Our target is a CheW-like domain-containing protein from Pseudomonadota.

Its sequence: MAKRSSLREFQQNLARRLAEASTADRRGLLGFQAGSESWLIDLTEAGEIMPPPPLSIVPLTRSWFRGLANVRGALYGVVDLAQFHGEAAITPSGRARLLLIGARLGIHCALLVSHSLGLRSADDFEVDVGEEDRPWVAQRLRDAQGQLWLQVDVTKLLASPQFLDAGLE

The starting minibinder: QRFGFLSKEEFRRRARRLYEARIAAMADDDDDDDQYDDTEIELYRALINAENPRLRRFYGHALVLVLEAVGDDESMEDIRALLAAQ

Predicted complex (target, then binder):
Amino acid sequence: MAKRSSLREFQQNLARRLAEASTADRRGLLGFQAGSESWLIDLTEAGEIMPPPPLSIVPLTRSWFRGLANVRGALYGVVDLAQFHGEAAITPSGRARLLLIGARLGIHCALLVSHSLGLRSADDFEVDVGEEDRPWVAQRLRDAQGQLWLQVDVTKLLASPQFLDAGLE
Amino acid sequence: QRFGFLSKEEFRRRARRLYEARIAAMADDDDDDDQYDDTEIELYRALINAENPRLRRFYGHALVLVLEAVGDDESMEDIRALLAAQ
Repeated sequence: MAKRSSLREFQQNLARRLAEASTADRRGLLGFQAGSESWLIDLTEAGEIMPPPPLSIVPLTRSWFRGLANVRGALYGVVDLAQFHGEAAITPSGRARLLLIGARLGIHCALLVSHSLGLRSADDFEVDVGEEDRPWVAQRLRDAQGQLWLQVDVTKLLASPQFLDAGLE
Repeated sequence: QRFGFLSKEEFRRRARRLYEARIAAMADDDDDDDQYDDTEIELYRALINAENPRLRRFYGHALVLVLEAVGDDESMEDIRALLAAQ
């Protein structure tokens, strides 16, 4: 009886470990729209995604720096990713989301995005060989329908001179 | 020349003292329609609770900008001095 319980526990643990390994092999990505561009972020670089709370404006900052979001008592600097790239400002309502980033770097930053496009697997994409001048684009990818996706490099984004020029230096 | 630096706890204590002084000053001012009042309070609280020097600098600089906009030069310089002591 005790030996049968141990075997069942072993089998359940093995099944869980195999499921975890399969998930890791998928190399999970989160998709999101920012203006006209579809983006991907590695789940290890993505924090919480949430509806945008009210933003507090900080004077003397670039327009794409939309202000501060209070998330459970911590203030996050909010960057409109579409406006950062010269597109129209994202309306922070409806399908718009904040994607928290920078935790690995000890930074409280959030991207304001047009809407979530859900979880994706890296295996669903082929590398696009097009030119890309933005250092924070880790790679360009095409899905089975031919749609272009841009994978963000959070470290390069947060360190870029264009991003640091928000006025909070 | 300054060689000292503040521990996390000493920074927190000084930031809280500045916050409490500012709150007391705001209570004496009945004409309080500045659009930045809530932002100012949130930034003080975020500064007090910031876990690392990068966050302290981020919140402190944002607070300096808000204090400049509301014209409180004394509080602005106190925050600059606090950040410099870090």

Every structure here was computed, and every effect on binding comes from a calculated assessment of the interface rather than from an experiment.

We begin in the binder's third helix with F58Y, which made the modelled interface deteriorate sharply. The phenylalanine had nestled against target residues F65, L68, G77 and L168, whereas the tyrosine kept only G77. Tyrosine adds just a hydroxyl, but a snug, greasy site probably offers that group neither room nor a hydrogen-bonding partner. The starting design remained our reference, the best design so far.

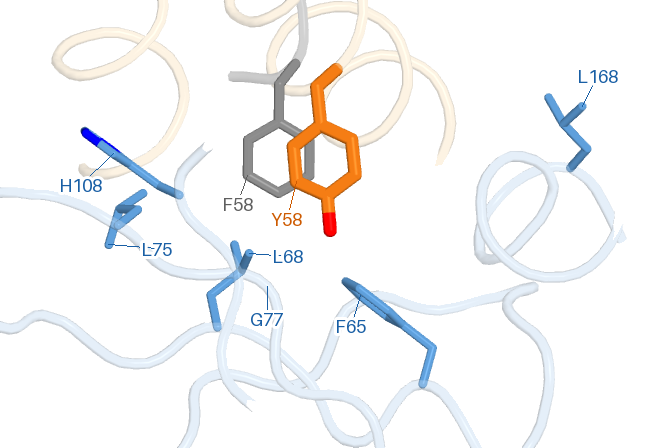
F58Y beside target residues F65, L68, L75, G77, H108 and L168, with the old side chain in gray, the new one in orange and the target's residues in blue. The close-ups each come from a single predicted structure, whose polar contacts are dashed; the text counts only contacts that most of the models share.

With H61K, further along that helix, the modelled interface improved. Histidine had only grazed the target's L168 and E169, and lysine merely brushed L168, so the contacts do not explain the gain. A flexible, helix-friendly side chain may simply suit this spot. This mutant became the reference.

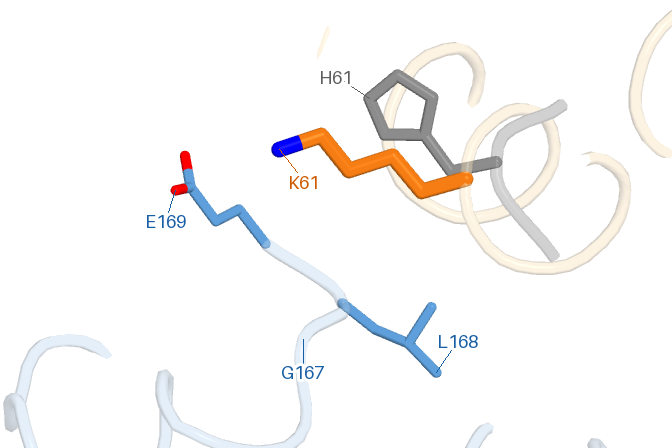
H61K with target residues G167, L168 and E169.

The next mutant, L65A, also in the third helix, left the modelled interface essentially unchanged. Leucine had rested on the target's V58 and L60, and alanine settled against P59 and L60. Elsewhere, binder R54 gained a hydrogen bond to the backbone of target L158. A large side chain seemed dispensable here, but with no advantage to alanine, the reference kept its leucine.

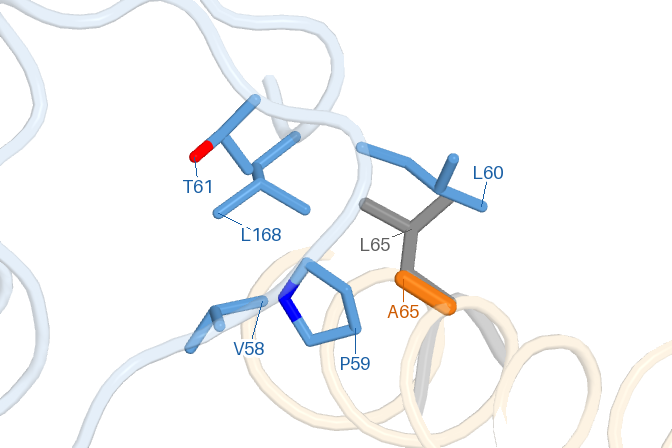
L65A with target residues V58, P59, L60, T61 and L168.

L55N, near the start of the same helix, likewise made little difference to the modelled interface. Leucine's nonpolar contact with target I107 and H108 gave way to a hydrogen bond from asparagine to the backbone of G106, while binder K61 came to lie against target E169. The new interactions may have roughly paid for the lost packing. The replacement was not kept.

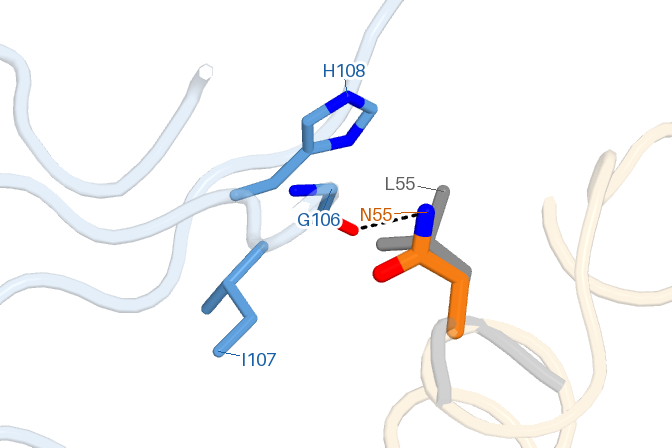
L55N with target residues G106, I107 and H108.

When the third helix received V66A, the modelled interface deteriorated. Valine had sat against the target's P59, which alanine could hardly reach, and binder Y36 lost its contact with that proline too. A proline ring offers a nonpolar surface, and trimming the valine apparently loosened the cluster around it.

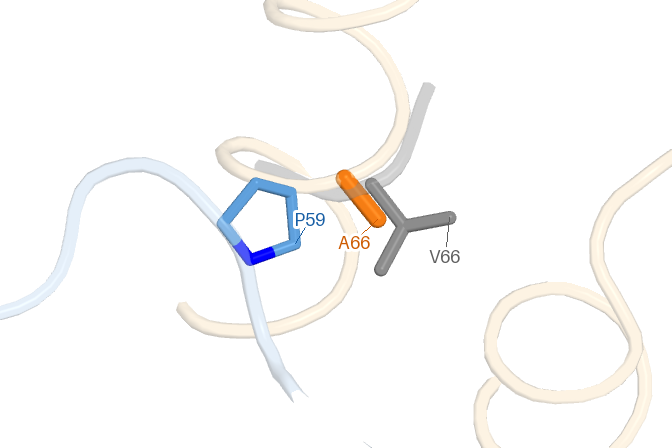
V66A with target residue P59.

A steep deterioration of the modelled interface followed R54N, early in the third helix. Arginine had hydrogen-bonded to the backbone of target L105 while lying along I107. The mutant could not be placed reliably on the target, so we have no new contacts to read. Asparagine is plausibly too short to do both jobs, which draw on arginine's polar tip and its long hydrocarbon stem.

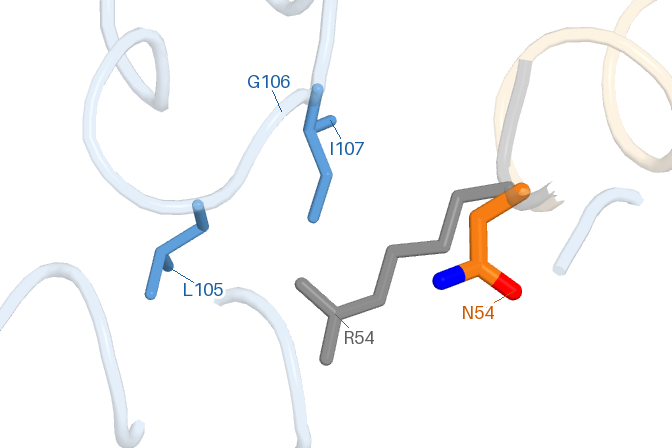
R54N, overlaid on the earlier design's pose, with target residues L105, G106 and I107.

E68P, late in the third helix, also caused the modelled interface to deteriorate greatly. Glutamate had leaned on the target's L60, but with proline the binding arrangement became uncertain. Proline lacks the backbone hydrogen that a helix needs for its internal bonding, so the likely trouble was distortion of a helix that carries much of the interface.

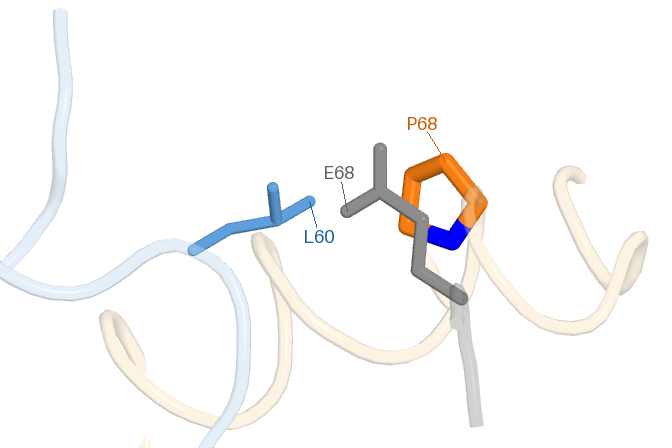
E68P with target residue L60.

Moving to the loop ahead of the binder's second helix, we come to Y36F, where the modelled interface held steady. Both rings lay against target P59. That suggests the aromatic ring supplied the contact and the hydroxyl added little. The reference retained its tyrosine.

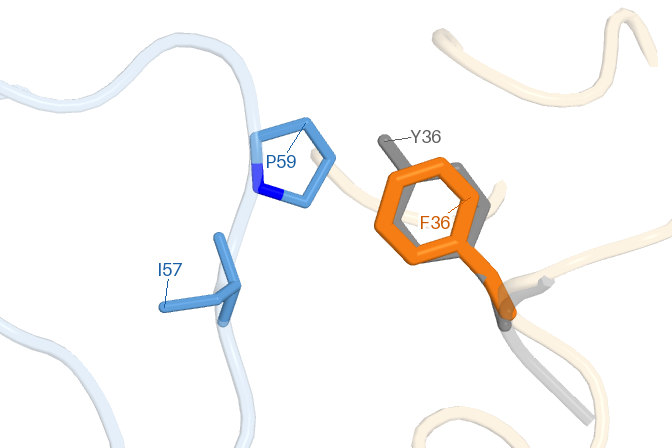
Y36F with target residues I57 and P59.

In the loop leading into the third helix, N52Q made the modelled interface deteriorate. Asparagine had formed a hydrogen bond to the backbone of target G106, and glutamine only skimmed that residue. The two carry the same amide, so the extra methylene probably moved it out of position. Hydrogen bonds depend on distance and angle as well as on the right chemical group.

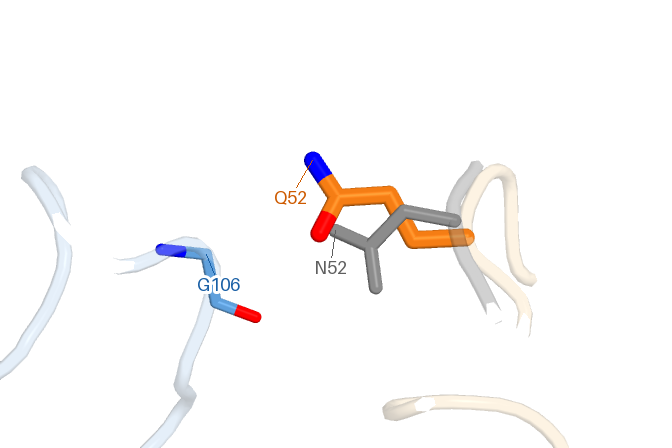
N52Q with target residue G106.

The modelled interface deteriorated badly with L43F, in the binder's second helix. Leucine had fitted against the target's L68, while the phenylalanine mutant yielded no dependable complex. Both side chains are hydrophobic, which points to shape: a broad, rigid ring may not fit the space that a branched leucine filled.

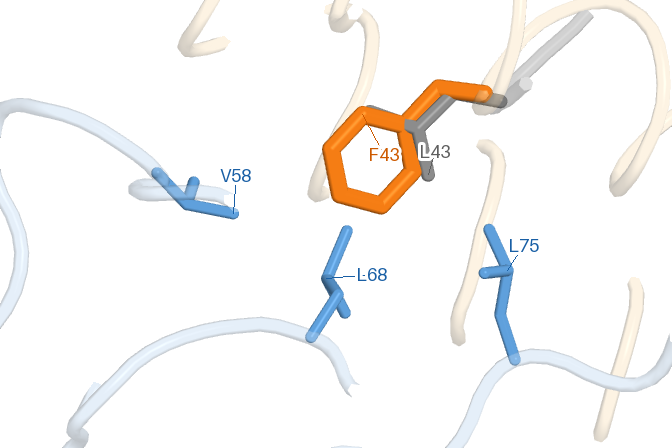
L43F, overlaid on the earlier design's pose, with target residues V58, L68 and L75.

Back in the third helix, A69L brought a large deterioration of the modelled interface. Alanine's methyl group had sat directly against target P59, and with leucine there was no trustworthy placement of the binder. The helix presumably approaches the target so closely here that extra bulk pushes the partners apart.

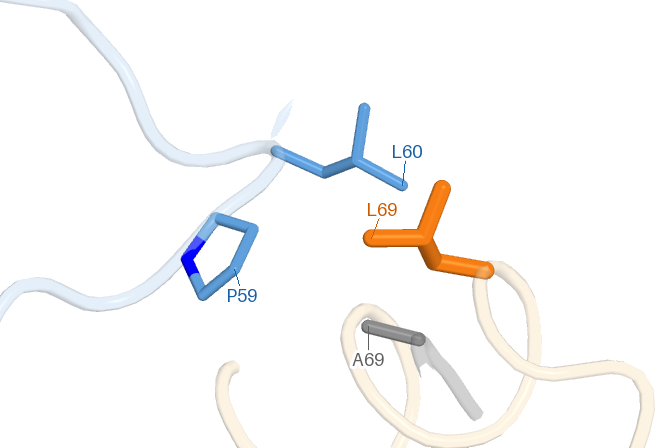
A69L with target residues P59 and L60.

We return to binder position 55 with L55H, and this time the modelled interface deteriorated. Leucine had contacted target I107 and H108. Histidine stayed against H108 and made hydrogen bonds to it and to the backbone of G106, but gave up I107. Asparagine had lost I107 as well without a net penalty, so that loss alone is an incomplete explanation. Perhaps the bulkier polar ring was harder to accommodate; in any case, added hydrogen bonds did not guarantee a gain.

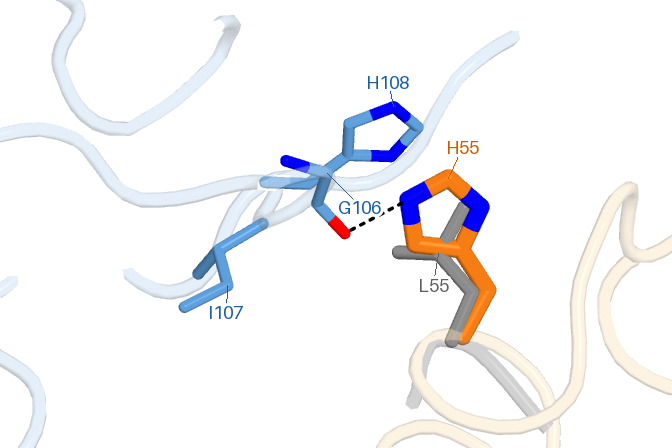
L55H with target residues G106, I107 and H108.

For Y59L, in the third helix, the deterioration of the modelled interface was severe. Tyrosine had lain against target L75 and hydrogen-bonded to both its backbone and H108. The leucine mutant had no well-defined position on the target. Leucine keeps nonpolar character but has neither the ring's reach nor its hydroxyl, and this replacement cannot tell us which mattered more.

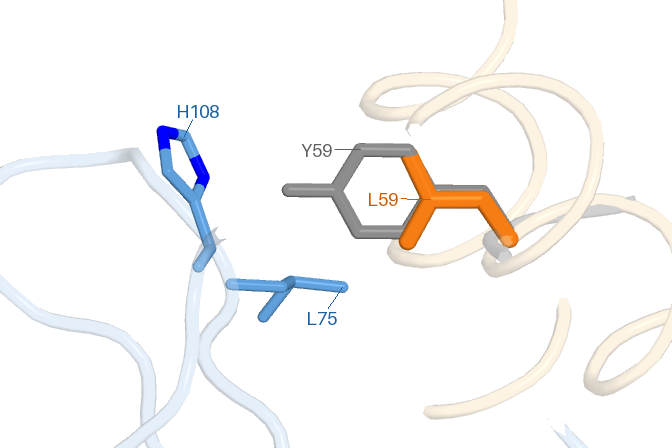
Y59L, overlaid on the earlier design's pose, with target residues L75 and H108.

N52W, again in the loop before the third helix, made the modelled interface deteriorate dramatically. In place of a complex with asparagine bonded to the backbone of target G106, we had a prediction too uncertain to interpret. Taken with the glutamine result, this suggests that the position needs a short polar side chain and copes poorly with larger ones.

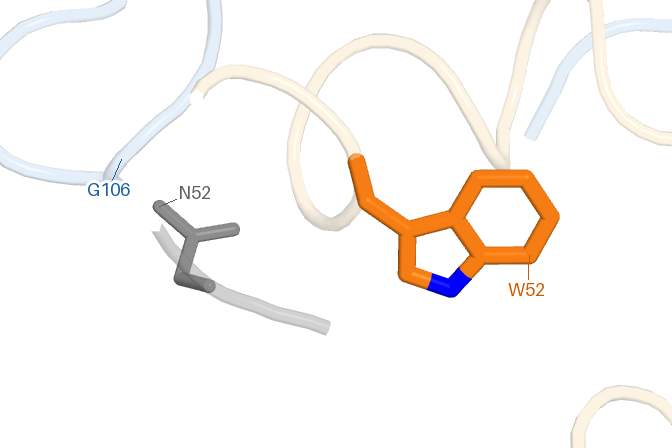
N52W, overlaid on the earlier design's pose, with target residue G106.

With L65I in the third helix, the modelled interface stayed about level. Isoleucine kept leucine's contact with target V58 and exchanged L60 for P59 and L168. Binder R54 gained a hydrogen bond to the backbone of target L158 and a salt bridge with D165, and binder F58 reached target L164. Meanwhile, binder E68 and A69 lost hold of target L60 and P59, respectively. Gains and losses seem to have cancelled, and leucine stayed in the reference.

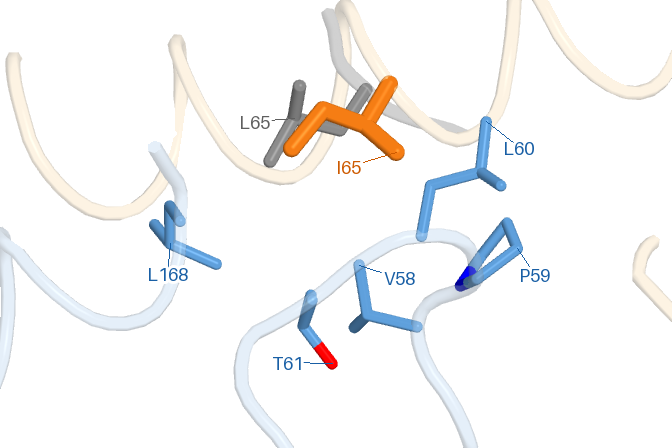
L65I with target residues V58, P59, L60, T61 and L168.

E68K, toward the end of that helix, improved the modelled interface. Lysine rested on target L60 just as glutamate had, so no new contact accounts for the result. Its longer hydrocarbon stem may cover the leucine better, or the reversed charge may suit the surroundings. Unlike proline, it is also comfortable in a helix. This mutant, carrying H61K as well, became the reference.

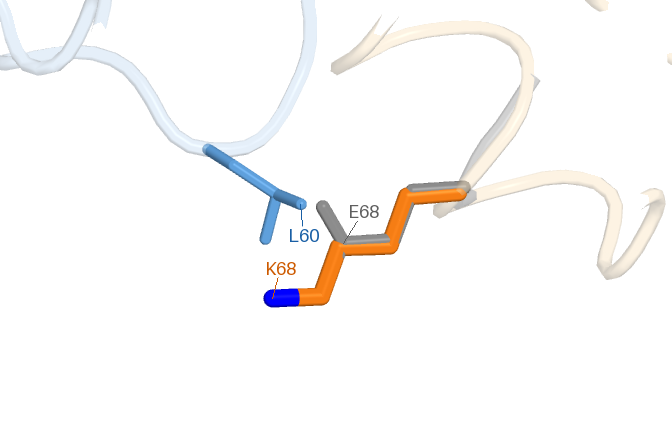
E68K with target residue L60.

R56A, early in the third helix, had no appreciable effect on the modelled interface. Neither arginine nor alanine made a lasting contact with the target, as we might expect of a position outside the interface. Binder E42 picked up a hydrogen bond to target N70, without any overall benefit, and the replacement was not carried forward.

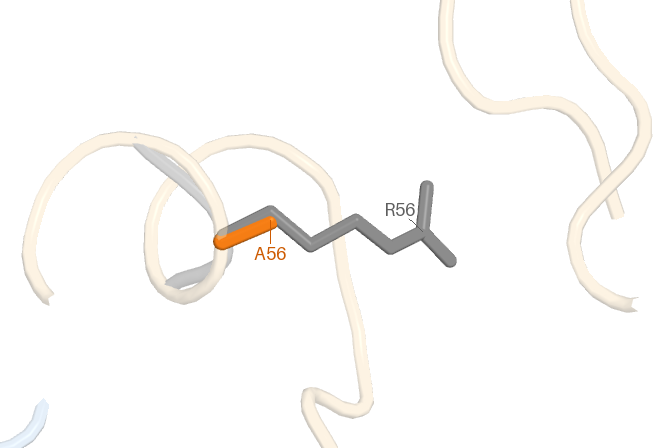
A close-up of R56A, with no target residue near enough to be drawn.

The best design overall was therefore the starting minibinder with H61K and E68K. Its modelled interface was confidently predicted and greatly improved over the start, with binder K61 now resting on target L168 and binder K68 on target L60.

Its sequence: QRFGFLSKEEFRRRARRLYEARIAAMADDDDDDDQYDDTEIELYRALINAENPRLRRFYGKALVLVLKAVGDDESMEDIRALLAAQ

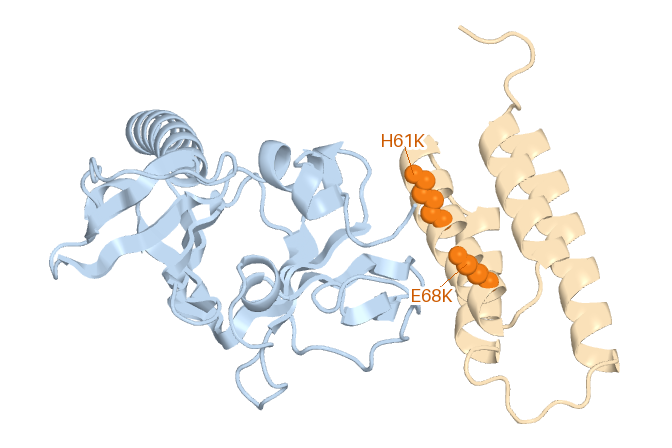
The whole final complex, with the target in pale blue, the binder in pale orange and the side chains that differ from the start as orange spheres.

So what does this target want from a binder? The predictions favor a closely fitted nonpolar centre, with binder F58 against target F65, L68, G77 and L168, and binder L43 against target L68. Beside it, they favor polar groups of the right reach: Y59 for the target's L75 backbone and H108, R54 for its L105 backbone, and N52 for its G106 backbone. Around target P59, they favor an aromatic ring at binder position 36, valine's bulk at 66 and a small alanine at 69. Lysine is preferred at binder positions 61 and 68, for reasons the contacts leave open.

There is some latitude in the binder, since 65 accepted alanine or isoleucine, 56 accepted alanine, and 55 accepted asparagine, though histidine fared worse. The predictions argue against a hydroxyl at 58, extra bulk at 43, 52 or 69, shorter side chains at 54, 59 or 66, and a proline at 68 in the helix that carries most of the interface.